The target is the WXG100 family type VII secretion target from Mycobacteroides abscessus.

Target sequence: MTVTDHLKIRPEEVFRAATAAGDHSQTIAGYLNSIDREVYDLLATWKGESATAYSSAWDDLVEILRKMADDLDSLGFRVSDATGQLIQASSSLT

Starting binder sequence: SGRILRLLKQLVRDVKEGRLTSEQIIQKVIALARMPRDRFFEIQAMKKAGADPEEVARLNKEFDEEVLAEKEVMKEIFEALKAKLAQ

The two are predicted to dock like this:
């Protein structure tokens, strides 16, 4: 890989990376839905202190997953935006 | 310590050693956390099948104690995951 290759923009690879970030966010959203459904169904029959502890642990996981999804969505938008700016800047230099 | 607790402690080590991606950690936590669900329904099935009420009560008490211990280990996993995401 030469210095000239490092300076060139490969938009299809960058858009692929942004798409991958969005796909990861959607995967995390799927985990959130699965967790909510499983915990809701289970707590319909399981009660008591241990059930409260279990529910609390899943709530903590949901919070972490939301943070990850938000970060991945933000990353995808920033990558797409930066790629467009770089493509325009590269065009101005030619 | 029970089987679920042992597997969770191994997961804590794997996370701290940096051997797993965030997605792998989440998938493994979900898989392990579903095991208490299976045990809960197993004990209920024994009760419905006519198992000795004192034995069912003993199994439920052991189950409750195991779940509380497992929650404490899961907190360790969650703290490690939060630290990984902050990087």
């Amino acid at each position: 890989m030469t210095v000239t290759d490092h300076l060139k923009i490969r938009p299809e690879e960058v858009f692929r990376a942004a798409t991958a970030a969005g796909d990861h966010s959607q995967t995390i959203a799927g985990y959130l839905n699965s967790i909510d459904r499983e915990v809701y169904d289970l707590l319909a029959t399981w009660k008591g202190e241990s059930a409260t502890a279990y529910s609390s642990a899943w709530d903590d996981l949901v919070e972490i997953l939301r943070k990850m999804a938000d970060d991945l969505d933000s990353l995808g938008f920033r990558v797409s935006d930066a790629t467009g700016q770089l493509i325009q800047a590269s065009s101005s230099l030619t | 310590s029970g089987r679920i607790l042992r597997l969770l402690k191994q997961l804590v080590r794997d996370v701290k050693e940096g051997r797993l991606t965030s997605e792998q950690i989440i998938q493994k936590v979900i898989a392990l956390a579903r095991m208490p669900r299976d045990r809960f329904f197993e004990i209920q099935a024994m009760k419905k099948a006519g198992a000795d009420p004192e034995e069912v009560a003993r199994l439920n008490k052991e189950f409750d104690e195991e779940v509380l211990a497992e929650k404490e280990v899961m907190k360790e996993i969650f703290e490690a995951l939060k630290a990984k995401l902050a990087q």

All structures and binding effects described here are computational predictions, and none was measured in an experiment.

## Candidate 1: L85R

L85, near the end of the binder's helix 3, rests against target M68. What happens when it becomes arginine?

Result: The candidate is predicted to bind better. R85 keeps the M68 contact, reaches target I64 and K67, and forms a salt bridge with D71, which probably outweighs the like charge of K67. This becomes the template, the best design so far, on which further mutations are made.

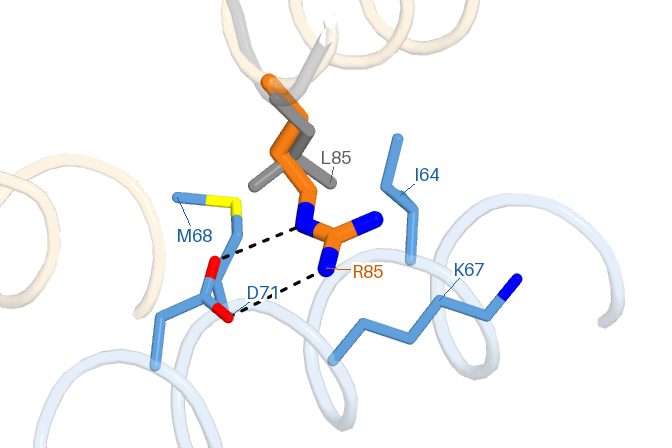
L85R beside target I64, K67, M68 and D71, with the old side chain in gray overlaid on the new pose, the new one in orange and target residues in blue. These views use one predicted model apiece and draw its polar contacts as dashes; the text goes by what most predictions agree on, which may be fewer bonds.

## Candidate 2: D64Q

Binder D64, in helix 3, hydrogen-bonds to target S50. How does glutamine fare here?

Result: The modelled interaction gets much weaker, and no reliable pose emerges. Glutamine can also form hydrogen bonds, so the shorter reach or negative charge of aspartate may matter. The template keeps D64.

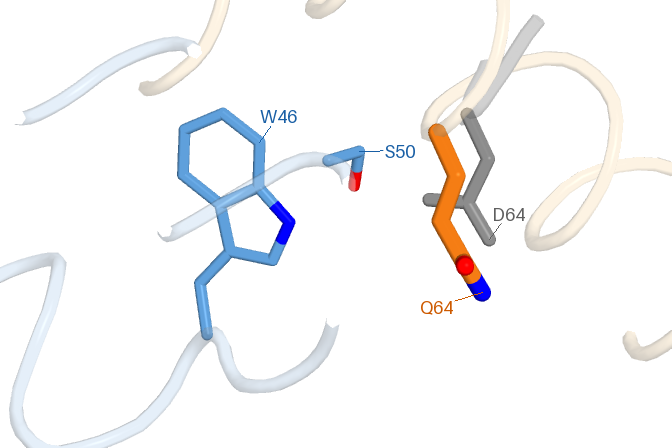
D64Q overlaid on the template's pose, with target W46 and S50.

## Candidate 3: S22N, V29L, F63Y

In the binder's helix 2, S22 grazes target M68 and L72, and V29 meets L65. In helix 3, F63 lies against target W46. What follows from S22N, V29L and F63Y together?

Result: Binding is predicted to be far worse, and the binder cannot be placed with confidence. Each side chain grows, so crowding is plausible, but no single mutation can be blamed. None is kept.

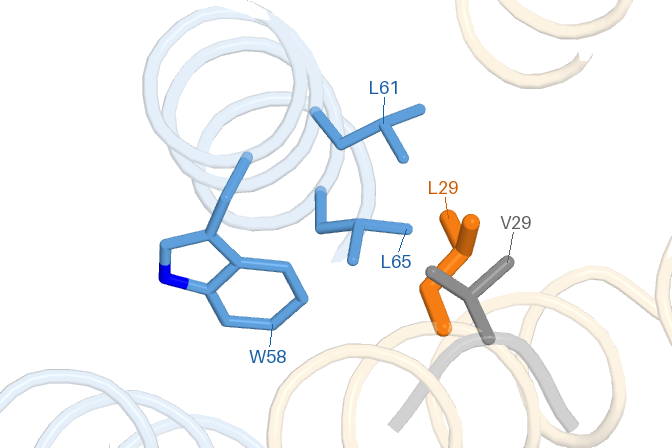
V29L superimposed on the template's pose, near target W58, L61 and L65.

## Candidate 4: V29Y

Binder V29 touches target L65. What does a much larger tyrosine do in its place?

Result: The mutation is predicted to diminish binding, so V29 stays. Y29 reaches target W58 and L61 as well as L65, and binder F78 gains contact with L61. The added contacts do not explain the loss, though a bulky ring with a polar hydroxyl may fit this hydrophobic patch poorly.

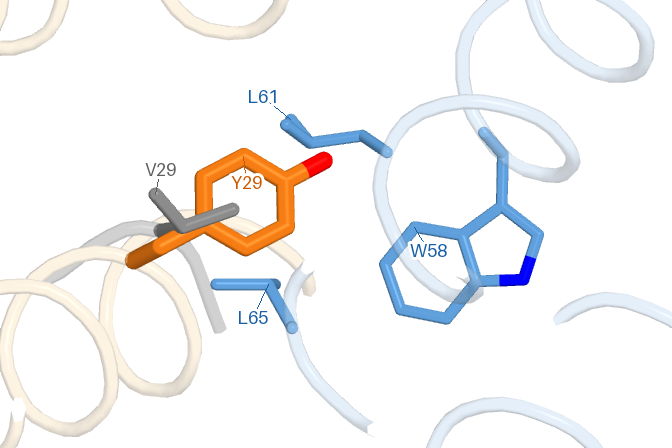
V29Y with target W58, L61 and L65.

## Candidate 5: I30L

I30, in the binder's helix 2, sits against target L32 and I35. Does a switch to its isomer leucine matter?

Result: Predicted binding is about the same. L30 holds both contacts and adds target Y31, while binder V67 picks up target Y54. Either hydrophobic shape seems to serve, and the template retains I30.

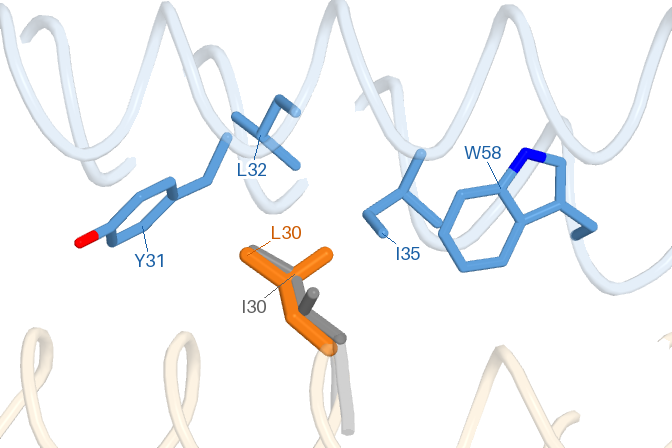
I30L among target Y31, L32, I35 and W58.

## Candidate 6: F63L

The ring of binder F63 meets target W46. Can leucine, also hydrophobic, stand in for it?

Result: The candidate is predicted to bind far worse and has no dependable pose. Tryptophan offers a broad, flat surface that a smaller, branched side chain probably covers less well. F63 remains.

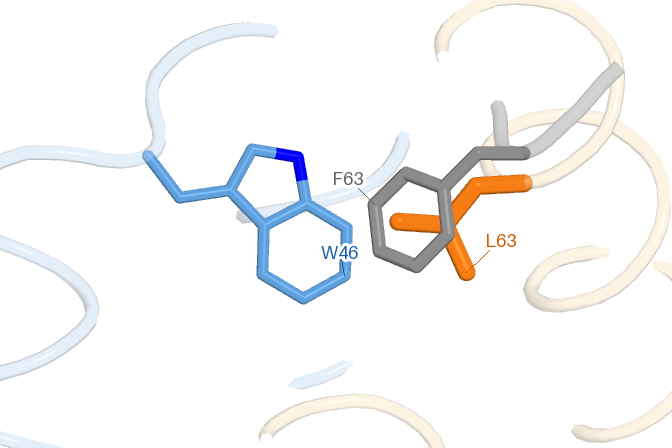
F63L next to target W46.

## Candidate 7: P36T

Binder P36 lies within helix 2 and contacts target Y54. What is the effect of threonine here?

Result: The modelled interaction gets much stronger, and P36T joins the template. T36 still touches Y54. Binder I26, V29 and A33 gain contacts with target L32, L61 and I35, respectively, although the A33 backbone loses its hydrogen bond to Y54. Proline interrupts a helix's hydrogen bonding, so replacing it may let helix 2 settle more closely along the target.

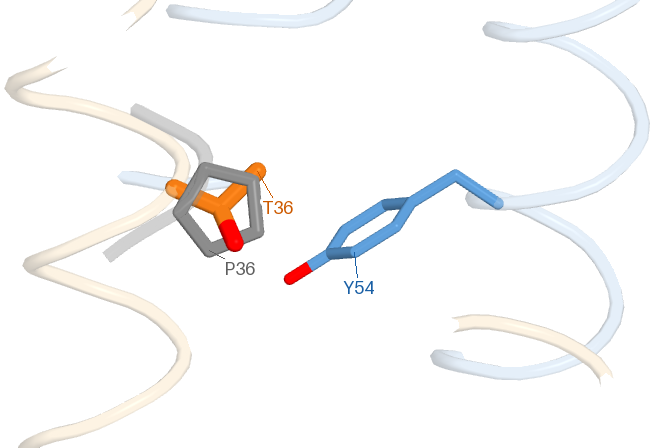
P36T alongside target Y54.

## Candidate 8: R34M, F40K, K82R

In helix 2, binder R34 touches target I35 and forms a salt bridge with E38, while binder F40 covers target L42, T45 and W46. Binder K82, in helix 3, skims target I64. How do R34M, F40K and K82R play out?

Result: Together they are predicted to diminish binding greatly, and they are dropped. The pose shifts: M34 meets target L7 and I35 with no salt bridge, K40 loses T45, and R82 still only skims I64. Losing the charge pair and putting lysine on a hydrophobic patch may both contribute.

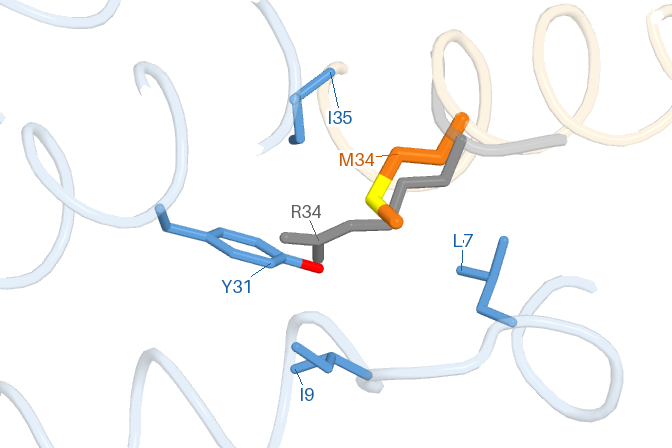
R34M with target L7, I9, Y31 and I35, the old binder overlaid on the new pose.

## Candidate 9: Q27R, L68R, K82R

Binder Q27, in helix 2, lightly touches target Y31. In helix 3, binder L68 rests on target S50, and K82 brushes target I64. What if all three become arginine?

Result: This candidate is predicted to bind much worse. The binder moves, none of the new arginines holds a lasting contact, and binder V67 loses target S50. Added bulk or positive charge may disturb the fit, and the template stands.

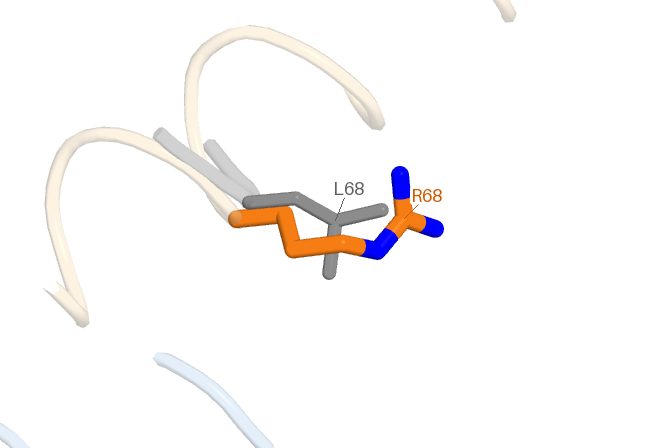
L68R with the old binder overlaid on the new pose and no target residue near enough to draw.

## Candidate 10: E70M, K75D, I77L

Along the binder's helix 3, E70 has no stable target contact, K75 grazes target A57, and I77 meets target L61. What comes of combining E70M, K75D and I77L?

Result: The combination is predicted to boost binding, and all three enter the template. M70 just reaches target Y54, L77 keeps L61, and D75 sits near the like charge of target D60. Binder T36, L68 and K82 gain target W46, E49 and I64, respectively, while binder V29 and F78 lose L61. A small repacking may outweigh the repulsion, but the credit cannot be assigned to one mutation.

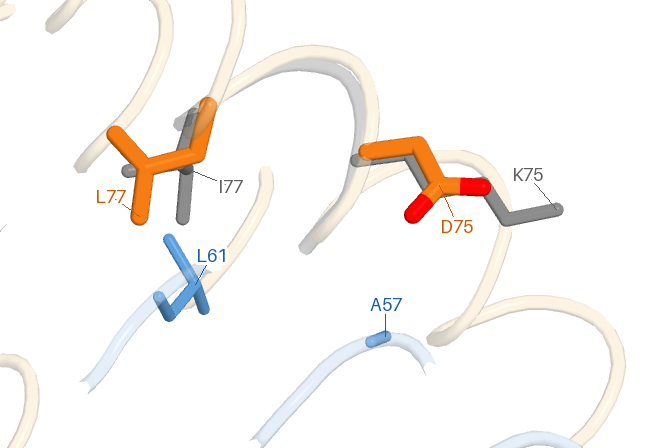
I77L and K75D with target A57 and L61.

## Candidate 11: F41Y

Binder F41, in helix 2, lies against target L42 and T45. Does adding a hydroxyl to make tyrosine change anything?

Result: The modelled interaction is essentially unchanged. Y41 keeps L42 but loses T45, suggesting that this contact counts for little. The mutation is not carried forward.

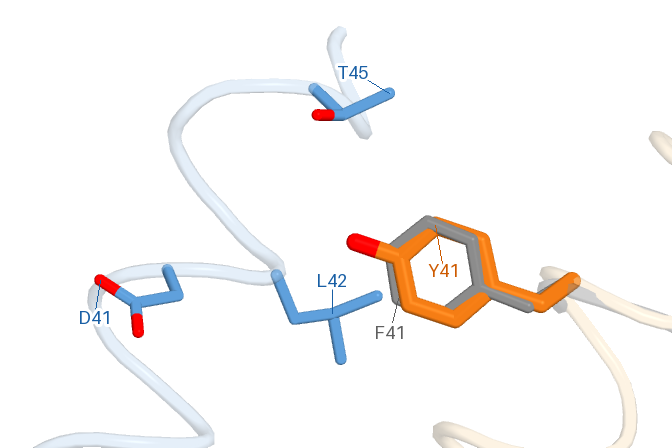
F41Y near target D41, L42 and T45.

## Candidate 12: F40Y, M74H, F78A

Binder F40 covers target L42, T45 and W46. In helix 3, binder M74 nestles among target Y54, A57, W58 and L61, and F78 meets target D60 and I64. Where do F40Y, M74H and F78A lead?

Result: The candidate is predicted to bind about as well as the template, which stays. Y40 preserves its contacts, H74 loses W58, A78 only brushes L61 and I64, and binder R85 loses I64. The contacts do not explain this tolerance, and opposing effects could be cancelling.

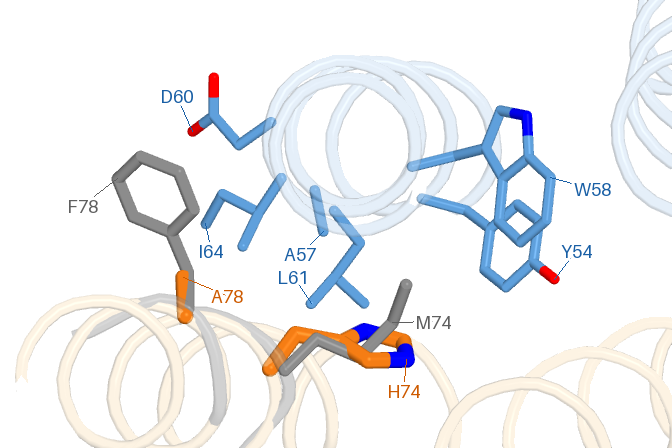
M74H and F78A with target Y54, A57, W58, D60, L61 and I64.

## Candidate 13: L77N

Binder L77 leans on target L61. How does asparagine, similar in size but polar, compare?

Result: The modelled interaction gets weaker, so L77 is retained. N77 makes no lasting target contact, binder M74 loses target Y54 and W58, and binder L81 loses target I64. New contacts elsewhere, including hydrogen bonds to target Y54 and S56, apparently fail to compensate. A hydrophobic residue here probably supports its neighbours' packing.

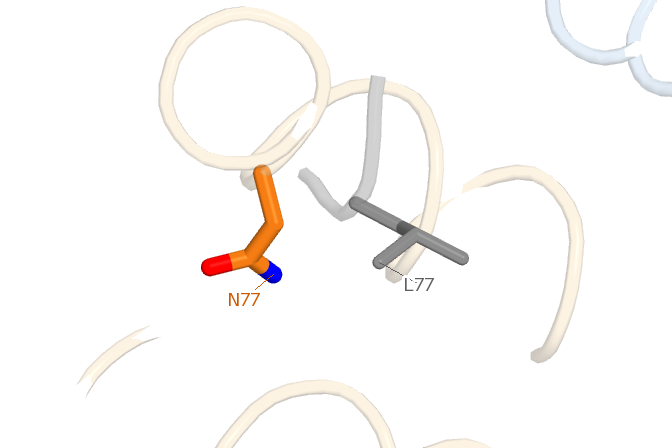
L77N with the old binder superimposed on the new pose and no target residue within drawing range.

## Candidate 14: R37L, L68A, M74Q

Binder R37, in helix 2, forms a salt bridge with target E38 and touches L42. Binder L68 meets target E49 and S50, and M74 contacts target Y54, A57, W58 and L61. What do R37L, L68A and M74Q do together?

Result: They are predicted to diminish binding sharply, and none is adopted. L37 touches target I35, E38, V39 and L42 but cannot form the salt bridge. A68 loses its contacts, Q74 loses W58, and binder T36 loses target W46. The cost may be shared among these losses.

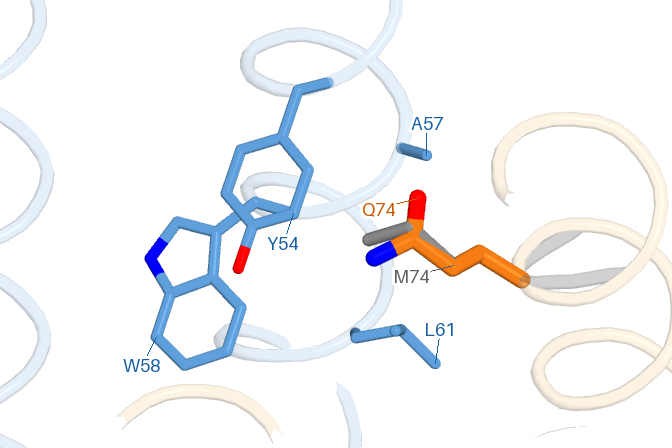
M74Q among target Y54, A57, W58 and L61.

## Candidate 15: F41N

Binder F41 contacts target L42 and T45. What happens when its ring gives way to a small, polar asparagine?

Result: Predicted binding hardly changes, even though N41 has no persistent contact with the target. As with F41Y, this suggests that the position contributes little. The template keeps F41.

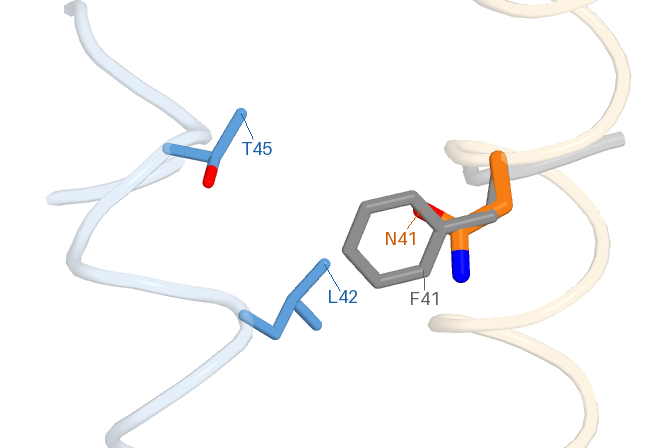
F41N beside target L42 and T45.

## Candidate 16: E72P

Binder E72 sits in helix 3 without a stable target contact. What does proline do here?

Result: The modelled interaction stays about as strong, and P72 likewise stays clear of the target. Proline often distorts helices, and the contacts do not show why it is tolerated here. The template is unchanged.

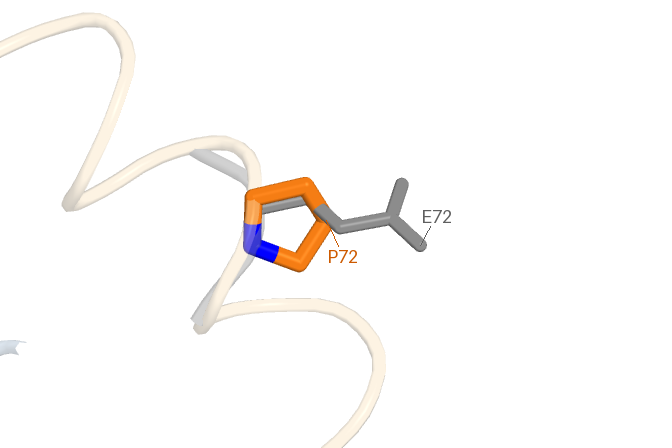
E72P, with no target residue close enough to show.

## Candidate 17: F40D, F41K, M74H

Binder F40 and F41 share target L42 and T45, with F40 also reaching W46. Binder M74 touches target Y54, A57, W58 and L61. How does the binder respond to F40D, F41K and M74H?

Result: It is predicted to bind worse, and the template stands. D40 retains only L42, K41 makes no sustained contact, and H74 loses W58. Position 41 tolerates other mutations and M74H appears in a neutral combination, so F40D is the likeliest cause, though it is not tested alone.

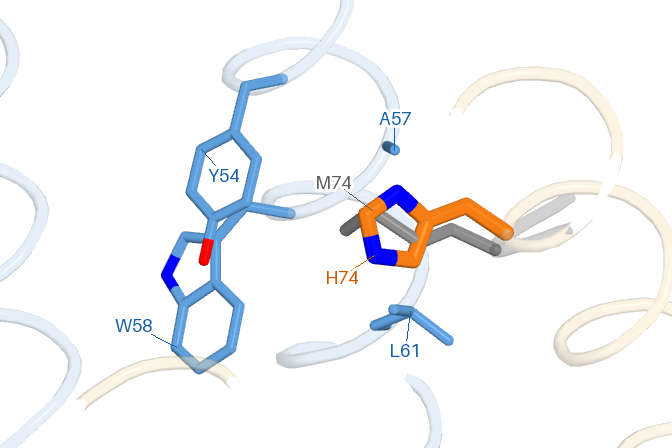
M74H with target Y54, A57, W58 and L61.

## The overall best design

Candidate 10 is the best design, carrying P36T, E70M, K75D, I77L and L85R. It is predicted to bind far better than the start, with a confidently modelled interface.

Final sequence: SGRILRLLKQLVRDVKEGRLTSEQIIQKVIALARMTRDRFFEIQAMKKAGADPEEVARLNKEFDEEVLAMKEVMDELFEALKAKRAQ

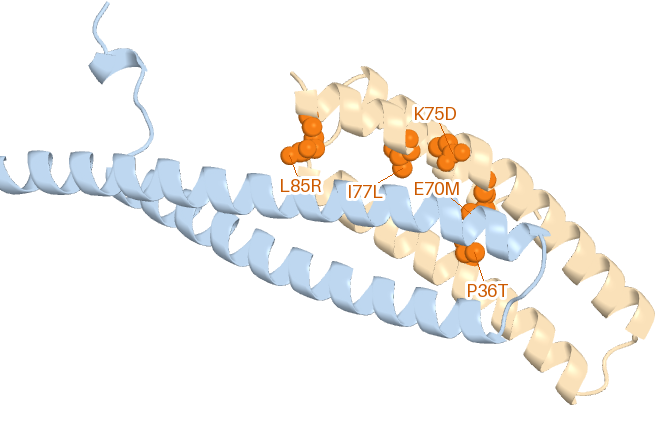
The whole final complex, with the target in pale blue, the binder in pale orange and side chains that differ from the start as orange spheres.

## What this target wants

The predictions favor a hydrophobic face spread across binder helices 2 and 3. Binder I26, V29, I30 and A33 cover target L32, I35, W58 and L65, with valine preferred over tyrosine at 29 and threonine strongly preferred over proline at 36. Target W46 appears best served by phenylalanine at binder position 63 and an aromatic ring at 40, and target L61 by a hydrophobic residue at 77.

Around that face, the favored polar partners are binder D64 for target S50 and binder R85 for target D71. Binder R34 and R37 pair with target E38 and seem worth keeping, though they are only mutated in combinations. Binder positions 41 and 72 tolerate the mutations tried. The predictions argue against glutamine at 64, leucine at 63 and asparagine at 77 and, less directly, against a charge at 40. Placing arginines at 27, 68 and 82 together is also disfavored.